# A nanobody against a primase C-terminal 1 domain-containing protein

The starting design was a 120-residue nanobody, modelled with its CDR2 and CDR3 loops and part of its framework against a primase C-terminal 1 domain-containing protein, or possibly one domain of it.

Target sequence: MQRGGEGRLMFDDRPDFRPNLTPREIFQLGSFGGTYWRPIYSSVLSMELSDQHLEFEEWWEGIPSSFLTSEVYDKSVNRFGVKSGTSLEMWESKGWISSEDPYGWVQWYCRFFSGRRGPDDDRQIKRWKSFAGERGRFRSQLIKKVIAREAGFDDDSVSPVIRQSLQHWGYRLTESDFDKAALRLWEKSF

Starting nanobody sequence: QVQLQESGGGLVQAGGSLRLSCAASGSDLTIKAVDWDRQAPGKQRELVATIGVKDVPNYADSVKGRFTISRDNAKNTVYLQMNSLKPEDTAVYYCNARITPRDGPARYYWGQGTQVTVSS

Computed backbone of the complex, before any changes:
């Protein structure tokens, strides 16, 4: 894995997967109301799970436990101060949680970032593309709102819920990504 | 070059015990986390037990109270003690682990599996 401009992460074997926040950065910036790694009962595995964040303990140095394993969602932990996302139980009920990663996409991302490769990677990367990729729903919605408000790409007051959601997908809008997408939208209008 | 090897499988009567081992080859390595999975013919692979850096184990409901995961860092080996075995425990058991070698980043490693067969 190499790191390019504006924090872009590059995986030689999956050039189509281009997050720009590391797993450490997702949690250090404040995500999931501090609850992502809380103790859970996994209905997919039929087992209690706890302390699963310790698989990557070296990444969390200096991050308080209230940002990692809190059992109570606190939106003030979130970088943008807002609640975002849906529950793990909802994802389980829809069949969206793989038994390989019972905590969900971010657990998959941690393991992928650490070098794990497996048959579920295509599905997980496709999911990332659909929300946070170049044409992904959340990225596109954010860019359109920034354009409509004539704001800077980094104006956190524009769509903080969408920005929080993108952060949970390992992505923060960059100037170059914004400029490229804005040019495409301008060209289509002619 | 780090490799994982499972051993200890075999044929046992219901109610019996087996101890599986998952040994990591290599010098000056640290085992961060180990999972034991199993797969019976025609079924999906399932997580059976896990143990992390703090030695806090987790177990599937189907094996809780009968199986014990433990590790010996001096031998770079993780064990799965399986007691009160039942015919439904028949499967190939796999270990996988996140291991930090002496000179390099932590990576994931997988064993080839060991067959456990429990006769009634």
């Amino acid at each position: 894995m190499q790191r390019g401009g504006e924090g872009r992460l590059m995986f030689d074997d999956r050039p189509d997967f281009r997050p720009n926040l590391t797993p450490r950065e997702i949690f250090q910036l404040g995500s999931f109301g501090g609850t992502y790694w809380r103790p859970i009962y996994s209905s997919v595995l039929s087992m209690e799970l706890s302390d699963q964040h310790l698989e990557f303990e070296e990444w969390w140095e200096g991050i308080p436990s209230s940002f990692l394993t809190s059992e109570v969602y606190d939106k003030s932990v979130n970088r943008f101060g807002v609640k975002s996302g849906t529950s793990l139980e909802m994802w389980e009920s829809k069949g969206w949680i793989s038994s390989e990663d019972p905590y969900g996409w971010v657990q998959w991302y941690c393991r992928f970032f650490s070098g794990r490769r497996g048959p579920d990677d295509d599905r997980q990367i496709k999911r990332w593309k659909s929300f946070a990729g170049e044409r992904g729903r959340f990225r596109s919605q954010l860019i359109k709102k920034v354009i409509a408000r004539e704001a800077g790409f980094d104006d956190d007051s524009v769509s903080p819920v969408i920005r929080q959601s993108l952060q949970h997908w390992g992505y923060r809008l960059t100037e170059s990504d914004f400029d490229k997408a804005a040019l495409r939208l301008w060209e289509k209008s002619f | 070059q780090v490799q994982l090897q499972e051993s200890g499988g075999g044929l046992v009567q219901a109610g019996g015990s087996l101890r599986l081992s998952c040994a990591a080859s290599g010098s000056d390595l640290t085992i961060k986390a180990v999972d034991w999975d199993r797969q019976a013919p025609g079924k999906q692979r399932e997580l059976v037990a896990t143990i992390g850096v703090k030695d806090v184990p987790n177990y599937a409901d189907s094996v809780k109270g009968r199986f014990t995961i433990s590790r010996d860092n001096a031998k770079n080996t993780v064990y799965l003690q399986m007691n009160s075995l039942k015919p439904e425990d028949t499967a190939v058991y796999y270990c996988n682990a996140r291991i930090t070698p002496r000179d390099g980043p932590a990576r994931y490693y997988w064993g080839q599996g060991t067959q456990v067969t429990v006769s009634s």

Residues are numbered sequentially along each chain, without an antibody numbering scheme. All structures and binding effects here were computed and would need confirming by experiment.

In the framework, Leu47 packed against target Leu45 and Met47, while Asp61 hydrogen-bonded to target Tyr41 and paired backbone to backbone with target Ser46. CDR2 lay along target Leu49, Ser50 and Leu54. From CDR3, Arg98 and Tyr108 reached an acidic helix carrying target Glu55 and Glu58, and a neighbouring patch around target Ser114.

Each new design was made from, and compared with, the baseline: the best design up to that point.

## The CDR2 and CDR3 contacts

The first design combined Lys54Tyr, Asn58Trp and Tyr59Asn in CDR2. Lys54 had packed against target Leu54, Asn58 had touched target Leu49 and hydrogen-bonded to the backbone of target Ser50, and Tyr59 had grazed target Met47 and Glu48. The calculations gave reason to expect much weaker binding. No reliable placement emerged for the variant, so its contacts could not be read. Two new aromatic rings may have been hard to accommodate, but no single mutation could be blamed.

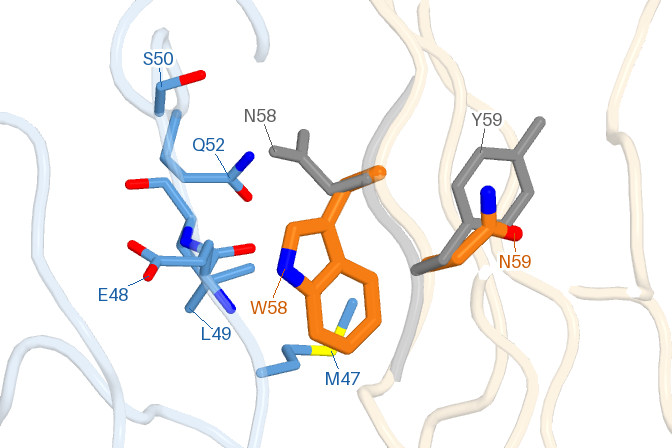
Asn58Trp and Tyr59Asn, laid onto the earlier pose near target Met47 to Ser50 and Gln52, with old side chains gray, new ones orange and target residues blue. Only one of the repeated predictions is pictured each time, with dashes for its possible hydrogen bonds; the text goes by what most predictions agree on, which may be fewer bonds.

Val53Phe, Arg98Asn and Arg107Asn came next. Val53 had brushed target Leu54 and Glu57, and Arg107 had no stable partner. Arg98 had formed a salt bridge with target Glu58, packed against target Phe56, and hydrogen-bonded to target Ser114 and the Glu55 backbone. The variant was predicted to bind less avidly than the baseline. Its pose was again uncertain. A short asparagine might not span the partners of Arg98, although the other mutations could also have contributed.

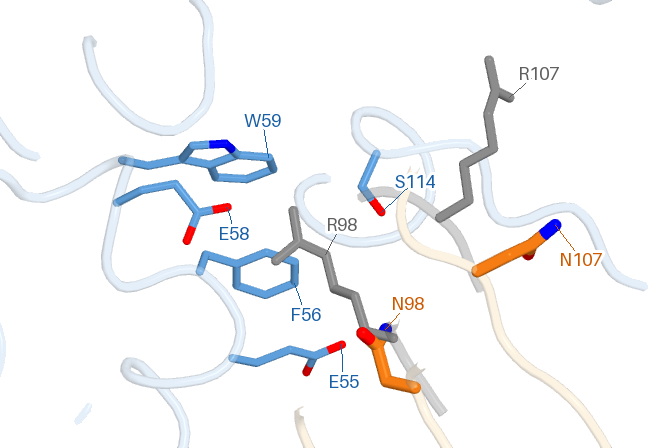
Arg98Asn and Arg107Asn, shown with target Glu55, Phe56, Glu58 and Ser114.

Asn58Tyr alone replaced the amide that had met target Leu49 and Ser50. The predicted outcome was no real change in affinity. The pose shifted, however, and Tyr58 packed against target Ser99. Binder Leu47 moved from target Met47 to Glu100, Lys54 moved from target Leu54 to Asp51, Val53 met target Glu55, and Asp61 lost its hydrogen bond to target Tyr41. One set of contacts had apparently been traded for another, and the starting design remained the baseline.

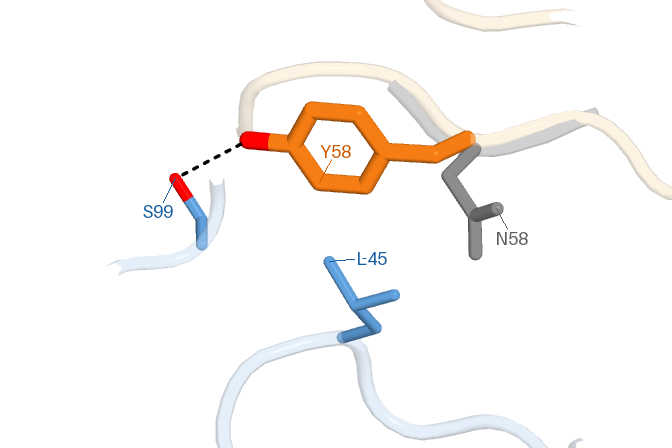
Asn58Tyr with target Leu45 and Ser99, the old binder laid onto the new pose.

## CDR1 and CDR2 along the acidic helix

Ala33Lys in CDR1 was combined with Thr50Leu and Val53Thr in CDR2. The old residues had made only glancing contact: Ala33 with target Glu55, Thr50 with target Met47, Leu49 and Gln52, and Val53 with target Leu54 and Glu57. There was reason to expect much stronger binding from the modelled variant, and it became the baseline.

Lys33 packed against target Glu55, formed a salt bridge with it and hydrogen-bonded to target Gln52, despite lying near the like charge of target Arg111. Leu50 packed against target Gln52, which also gained a hydrogen bond from binder Asn58, and Thr53 hydrogen-bonded to target Glu57. A positive charge and a hydroxyl plausibly suited the acidic helix, but the credit belonged to the three mutations as a group.

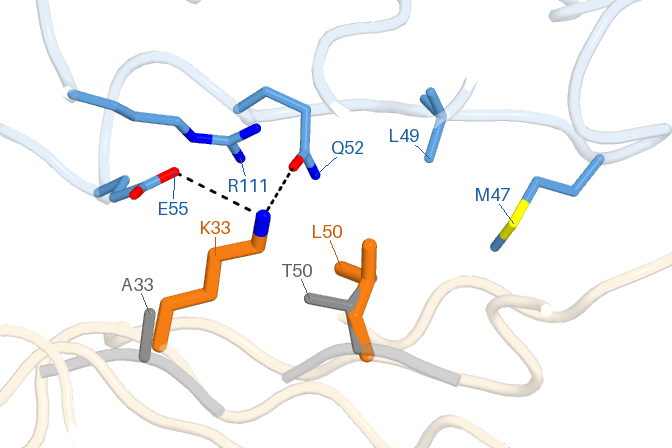
Ala33Lys and Thr50Leu beside target Met47, Leu49, Gln52, Glu55 and Arg111.

Asn58Gln lengthened by one carbon a side chain that now touched target Leu49 and hydrogen-bonded to target Ser50 and Gln52. This variant was predicted to bind more avidly and was carried forward. Gln58 kept the bonds to the Ser50 backbone and Gln52, and packed against Ser50 in place of a second hydrogen bond there, while binder Leu50 lost its packing on target Gln52. So modest an exchange did not clearly explain the gain.

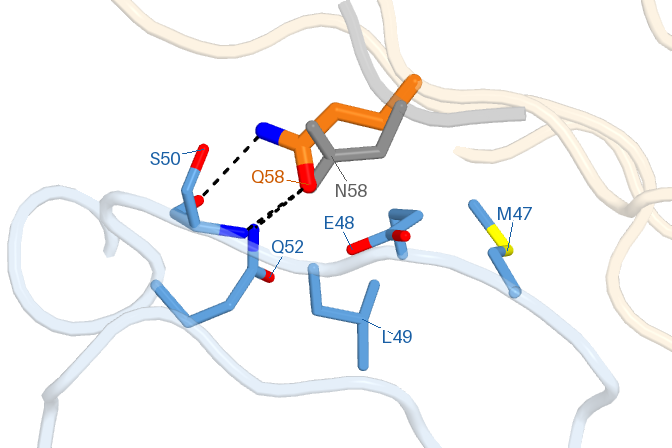
Asn58Gln among target Met47, Glu48, Leu49, Ser50 and Gln52.

## The flanks of CDR2 and the CDR3 patch

Lys54Ser, Tyr59Lys and Ala106Phe were introduced together. Lys54 had rested on target Leu54, while Tyr59 had skimmed target Met47 and Glu48, and Ala106 had skimmed target Ser114. The prediction was a large loss of affinity. Ser54 only grazed target Asp51 and Leu54, Lys59 grazed target Met47, and Phe106 hardly engaged target Glu55 and Ser114. Arg98 gained a salt bridge to target Glu55, but the design had apparently given up packing at position 54 without finding firm contacts for any new side chain.

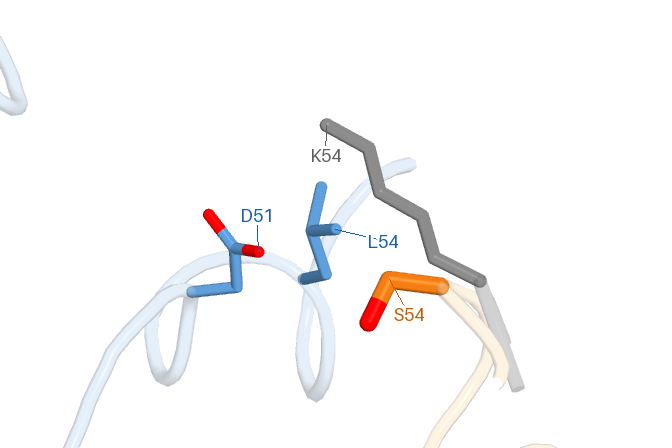
Lys54Ser beside target Asp51 and Leu54.

Another design joined Tyr59Trp, Arg98His and Ala106Tyr. Tyr59 and Ala106 had the same marginal contacts, and Arg98 had engaged target Glu55, Phe56 and Ser114. The calculations pointed to much weaker binding. Trp59 stayed peripheral, and His98 held only target Glu55. Tyr106 hydrogen-bonded to that glutamate and packed against it, Phe56 and Ser114, while binder Gln58 added a hydrogen bond to target Ser50. The ring at 106 may have competed with residue 98 for one patch, though this design could not separate the effects.

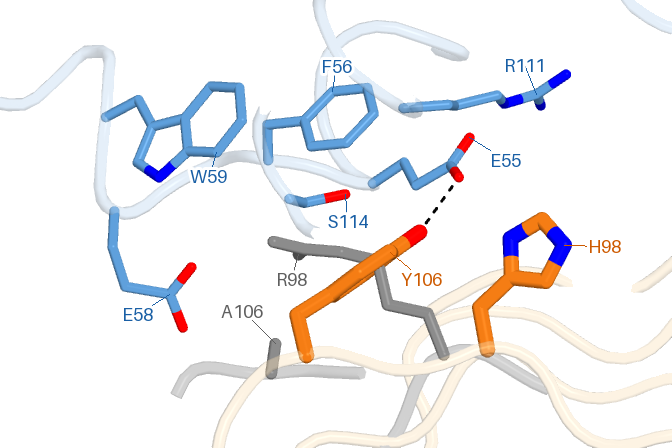
Arg98His and Ala106Tyr near target Glu55, Phe56, Glu58, Arg111 and Ser114.

Tyr108Gln replaced a CDR3 residue that had hydrogen-bonded to target Glu55 and packed against target Glu55, Arg111 and Arg116. The variant was expected to bind far less avidly than the baseline. Gln108 made only faint contact with Glu55. Tyrosine offers a flat face for arginine side chains and a hydroxyl for a carboxylate, and glutamine seemed to replace neither.

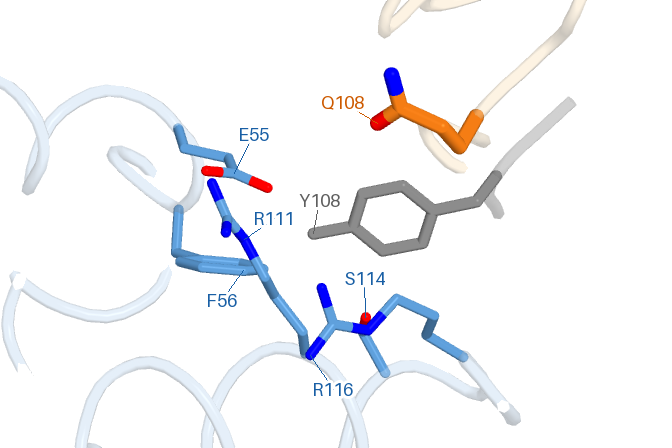
Tyr108Gln with target Glu55, Phe56, Arg111, Ser114 and Arg116.

## CDR2 beside target Asp51

Gly52Leu put a side chain at a position that had made no lasting contact with the target. A gain of affinity was predicted, and the variant became the baseline. Leu52 packed against target Asp51 and Glu55. Acidic residues have nonpolar carbons behind their charged tips, and leucine probably filled unused space against them.

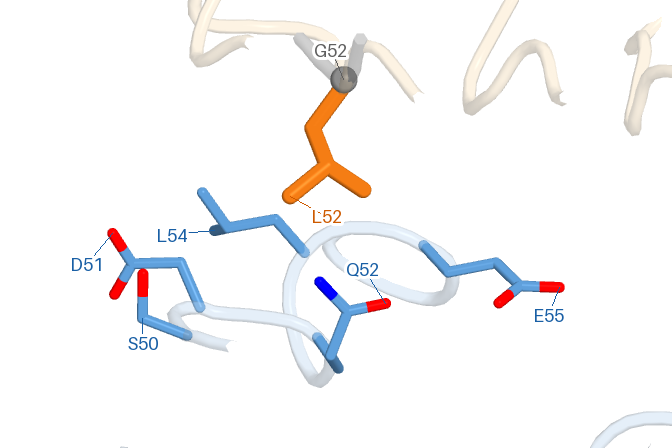
Gly52Leu beside target Ser50, Asp51, Gln52, Leu54 and Glu55.

## CDR3 around target Glu55 and Glu58

Arg98His was then made alone. In this baseline the arginine had bridged to target Glu58, packed against target Phe56, and bonded to target Ser114 and the Glu55 backbone. Binding was expected to be neither stronger nor weaker, so the arginine stayed. His98 hydrogen-bonded to Glu55 and Ser114 and packed against Glu55 and Phe56. Binder Lys32 gained a bond to the target Glu55 backbone, while Thr53 lost its bond to target Glu57.

The salt bridge from position 98 thus appeared dispensable. The result also cast suspicion on Tyr59Trp or Ala106Tyr in the earlier triple mutant, although that design had lacked Leu52.

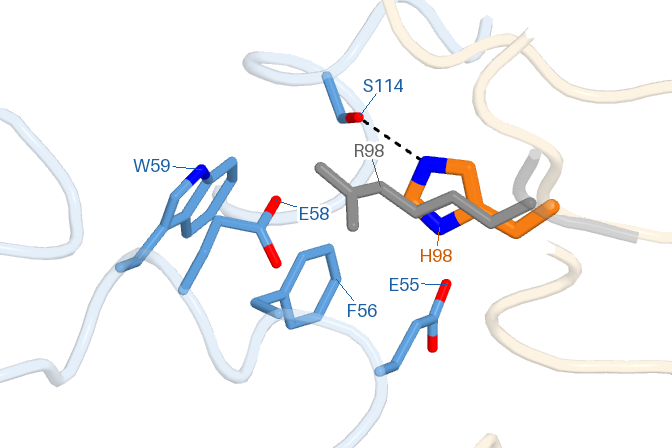
Arg98His with target Glu55, Phe56, Glu58, Trp59 and Ser114.

Thr100Arg added a positive charge at a CDR3 position with no steady partner. The variant was predicted to bind about as well as the baseline and was not retained. Arg100 found no partner either, suggesting that charge alone offered little against this acidic site.

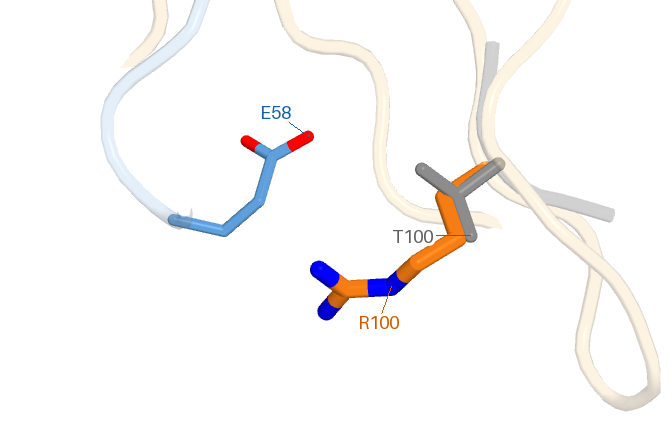
Thr100Arg, shown with target Glu58.

Ala106Arg replaced the small residue that had brushed target Ser114. The predicted outcome was a loss of affinity. Yet Arg106 formed a salt bridge with target Glu58, and Arg98 gained packing on target Glu55, so the contacts did not account for the loss. Crowding was one possibility, since the designs carrying phenylalanine or tyrosine here had also fared poorly, though alongside other mutations.

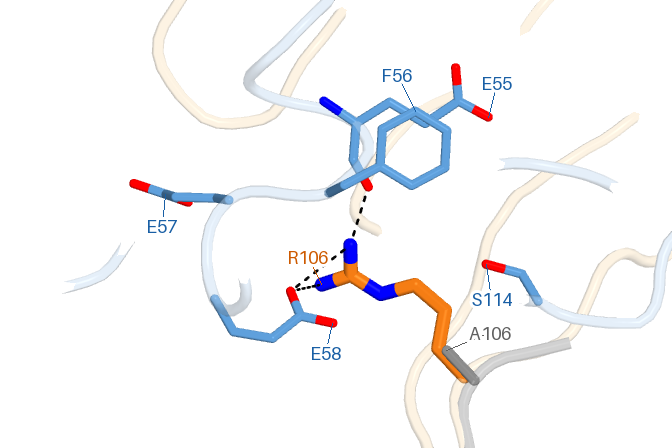
Ala106Arg near target Glu55 to Glu58 and Ser114.

Tyr108Trp enlarged the ring that had bonded to target Glu55 and packed against target Arg111, Ser114 and Arg116. The models gave reason to expect weaker binding. Trp108 bonded to and packed against Glu55 but left the other three. Although binder Gln58 gained a bond to target Ser50, Leu47 lost contact with target Leu45, Leu52 with target Glu55, and Arg98 with target Ser114. Both tryptophan and glutamine had abandoned the two target arginines, which suggested that the particular shape of tyrosine mattered.

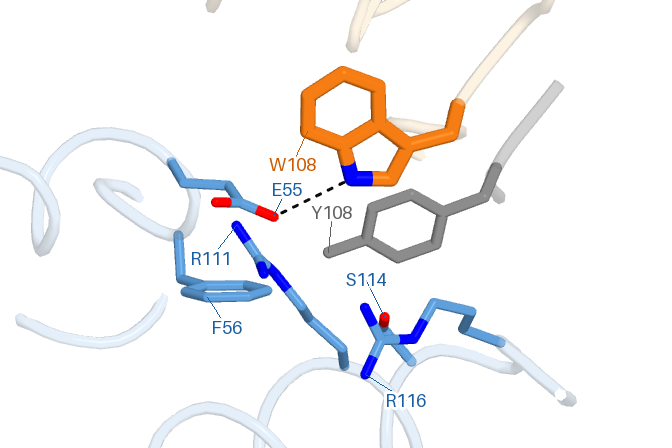
Tyr108Trp with target Glu55, Phe56, Arg111, Ser114 and Arg116.

## Polar side chains in CDR1 and CDR2

Lys33Arg exchanged the basic residue that had engaged target Gln52 and Glu55, close to target Arg111. This variant was expected to bind about as avidly as the baseline, which kept its lysine. Arg33 reproduced the hydrogen bond, packing and salt bridge, along with the nearby like charge. Either long, positive side chain seemed to serve.

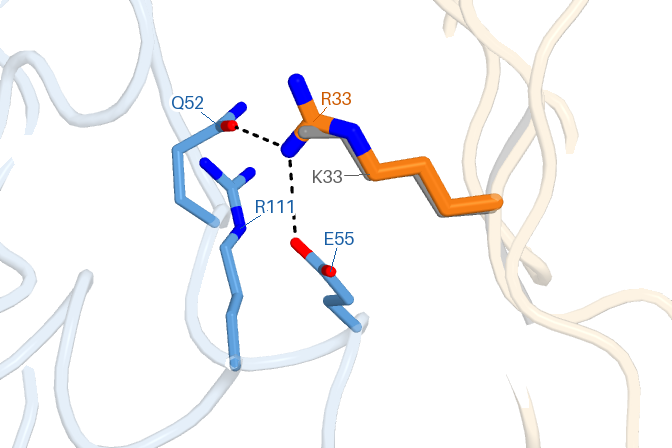
Lys33Arg between target Gln52, Glu55 and Arg111.

Gln58Asn restored the original residue where glutamine had packed against target Ser50 and bonded to its backbone and to target Gln52. Essentially no change in affinity was predicted, and glutamine was kept. Asn58 bonded to both residues and touched target Leu49, while binder Leu50 regained packing on target Gln52. The earlier advantage of glutamine did not reappear with Leu52 present, so it may have been small or dependent on its surroundings.

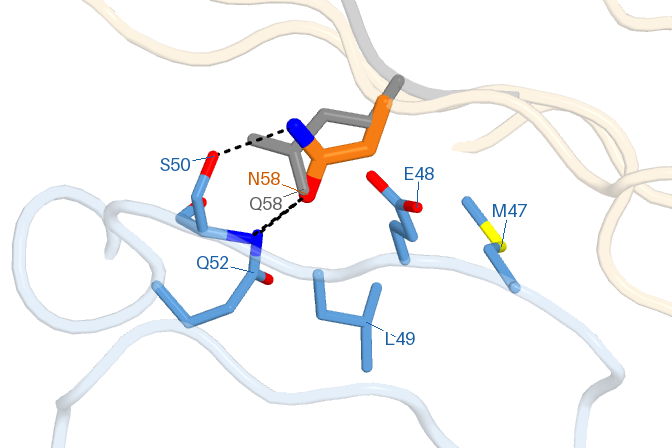
Gln58Asn among target Met47, Glu48, Leu49, Ser50 and Gln52.

Lys32Ile removed a CDR1 lysine that had formed a salt bridge with target Glu58. The calculations suggested neither stronger nor weaker binding, and the baseline stood. Ile32 packed against target Glu55, and binder Thr53 lost its bond to target Glu57. The new packing may have offset the polar losses, or those contacts may have been worth little.

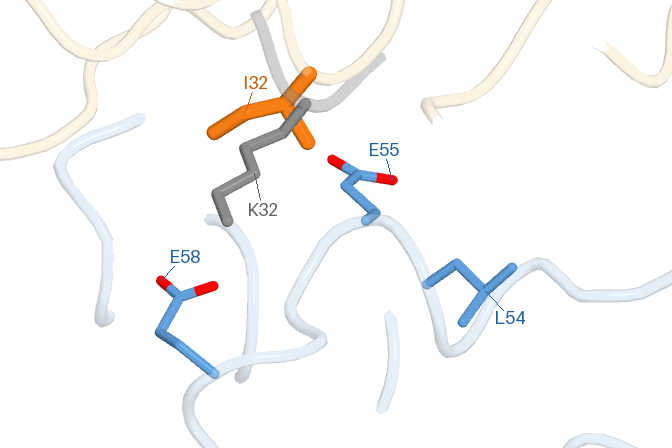
Lys32Ile near target Leu54, Glu55 and Glu58.

Thr53Asn replaced the hydroxyl that had bonded to target Glu57. The variant was predicted to bind about as well as the baseline and was not adopted. Asn53 scarcely reached Glu57, implying that this hydrogen bond contributed little, perhaps because water could satisfy the same groups.

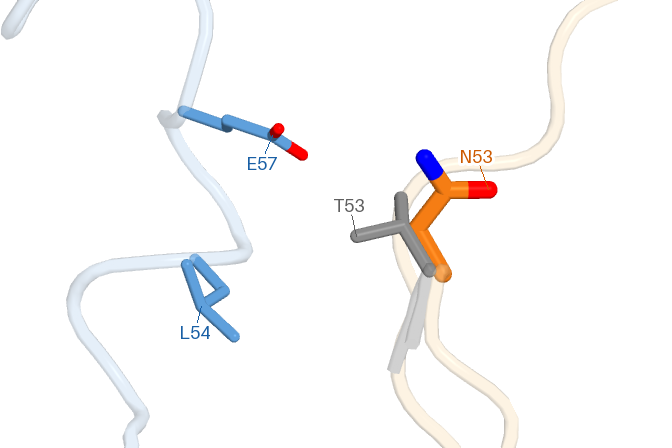
Thr53Asn beside target Leu54 and Glu57.

## CDR2 and CDR3 together

Thr53Pro was combined with Arg98His and Thr100Arg. Thr53 had bonded to target Glu57, Arg98 had engaged target Glu55, Phe56, Glu58 and Ser114, and Thr100 had been free. The predicted outcome was no appreciable change in affinity, and the baseline was retained. Pro53 packed against target Leu54, His98 held target Glu55, Phe56 and Ser114, and Arg100 remained unpaired. Binder Lys32 gained a bond to the target Glu55 backbone and Ala60 packed against target Met47, while Lys33 lost its salt bridge and Leu52 its packing with target Glu55. Gains and losses appeared to balance.

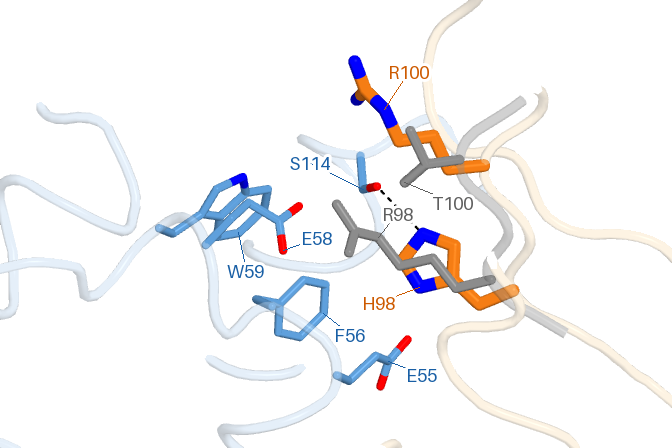
Arg98His and Thr100Arg, shown with target Glu55, Phe56, Glu58, Trp59 and Ser114.

## What the target favors

The best design overall was the baseline established by Gly52Leu, which also carried Ala33Lys, Thr50Leu, Val53Thr and Asn58Gln. It had a confidently modelled interface and was predicted to bind far better than the start.

Final nanobody sequence: QVQLQESGGGLVQAGGSLRLSCAASGSDLTIKKVDWDRQAPGKQRELVALILTKDVPQYADSVKGRFTISRDNAKNTVYLQMNSLKPEDTAVYYCNARITPRDGPARYYWGQGTQVTVSS

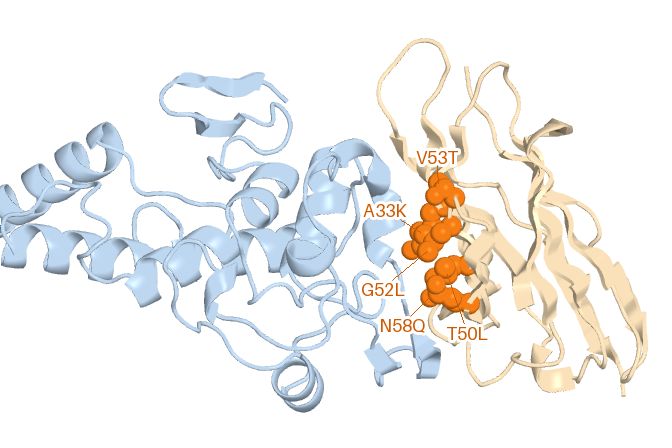
The final complex, with the target pale blue, the binder pale orange and side chains that differ from the start as orange spheres.

The predictions favored a binder that surrounded target Glu55 with both polar contacts and packing. Tyrosine at binder position 108 was the clearest requirement, linking that glutamate to target Arg111, Ser114 and Arg116. Leucine at 52 added packing against target Asp51 and Glu55. Position 33 accepted lysine or arginine facing target Gln52 and Glu55, and position 98 accepted arginine or histidine reaching target Phe56 and Ser114.

At the other end of the site, an amide at binder position 58 suited target Ser50 and Gln52. Binder Leu47 and Leu50 covered target Met47, Asp61 held target Tyr41 and Ser46, and Lys54 met target Leu54 and Glu57, though the value of each was never tested alone. Positions 32, 53 and 100 tolerated some variation.

The predictions argued against replacing Tyr108 or enlarging Ala106, and, less directly, against the combinations that altered Lys54 or Tyr59. Extra positive charge was not enough on this acidic surface: even a new salt bridge could accompany a predicted loss of affinity.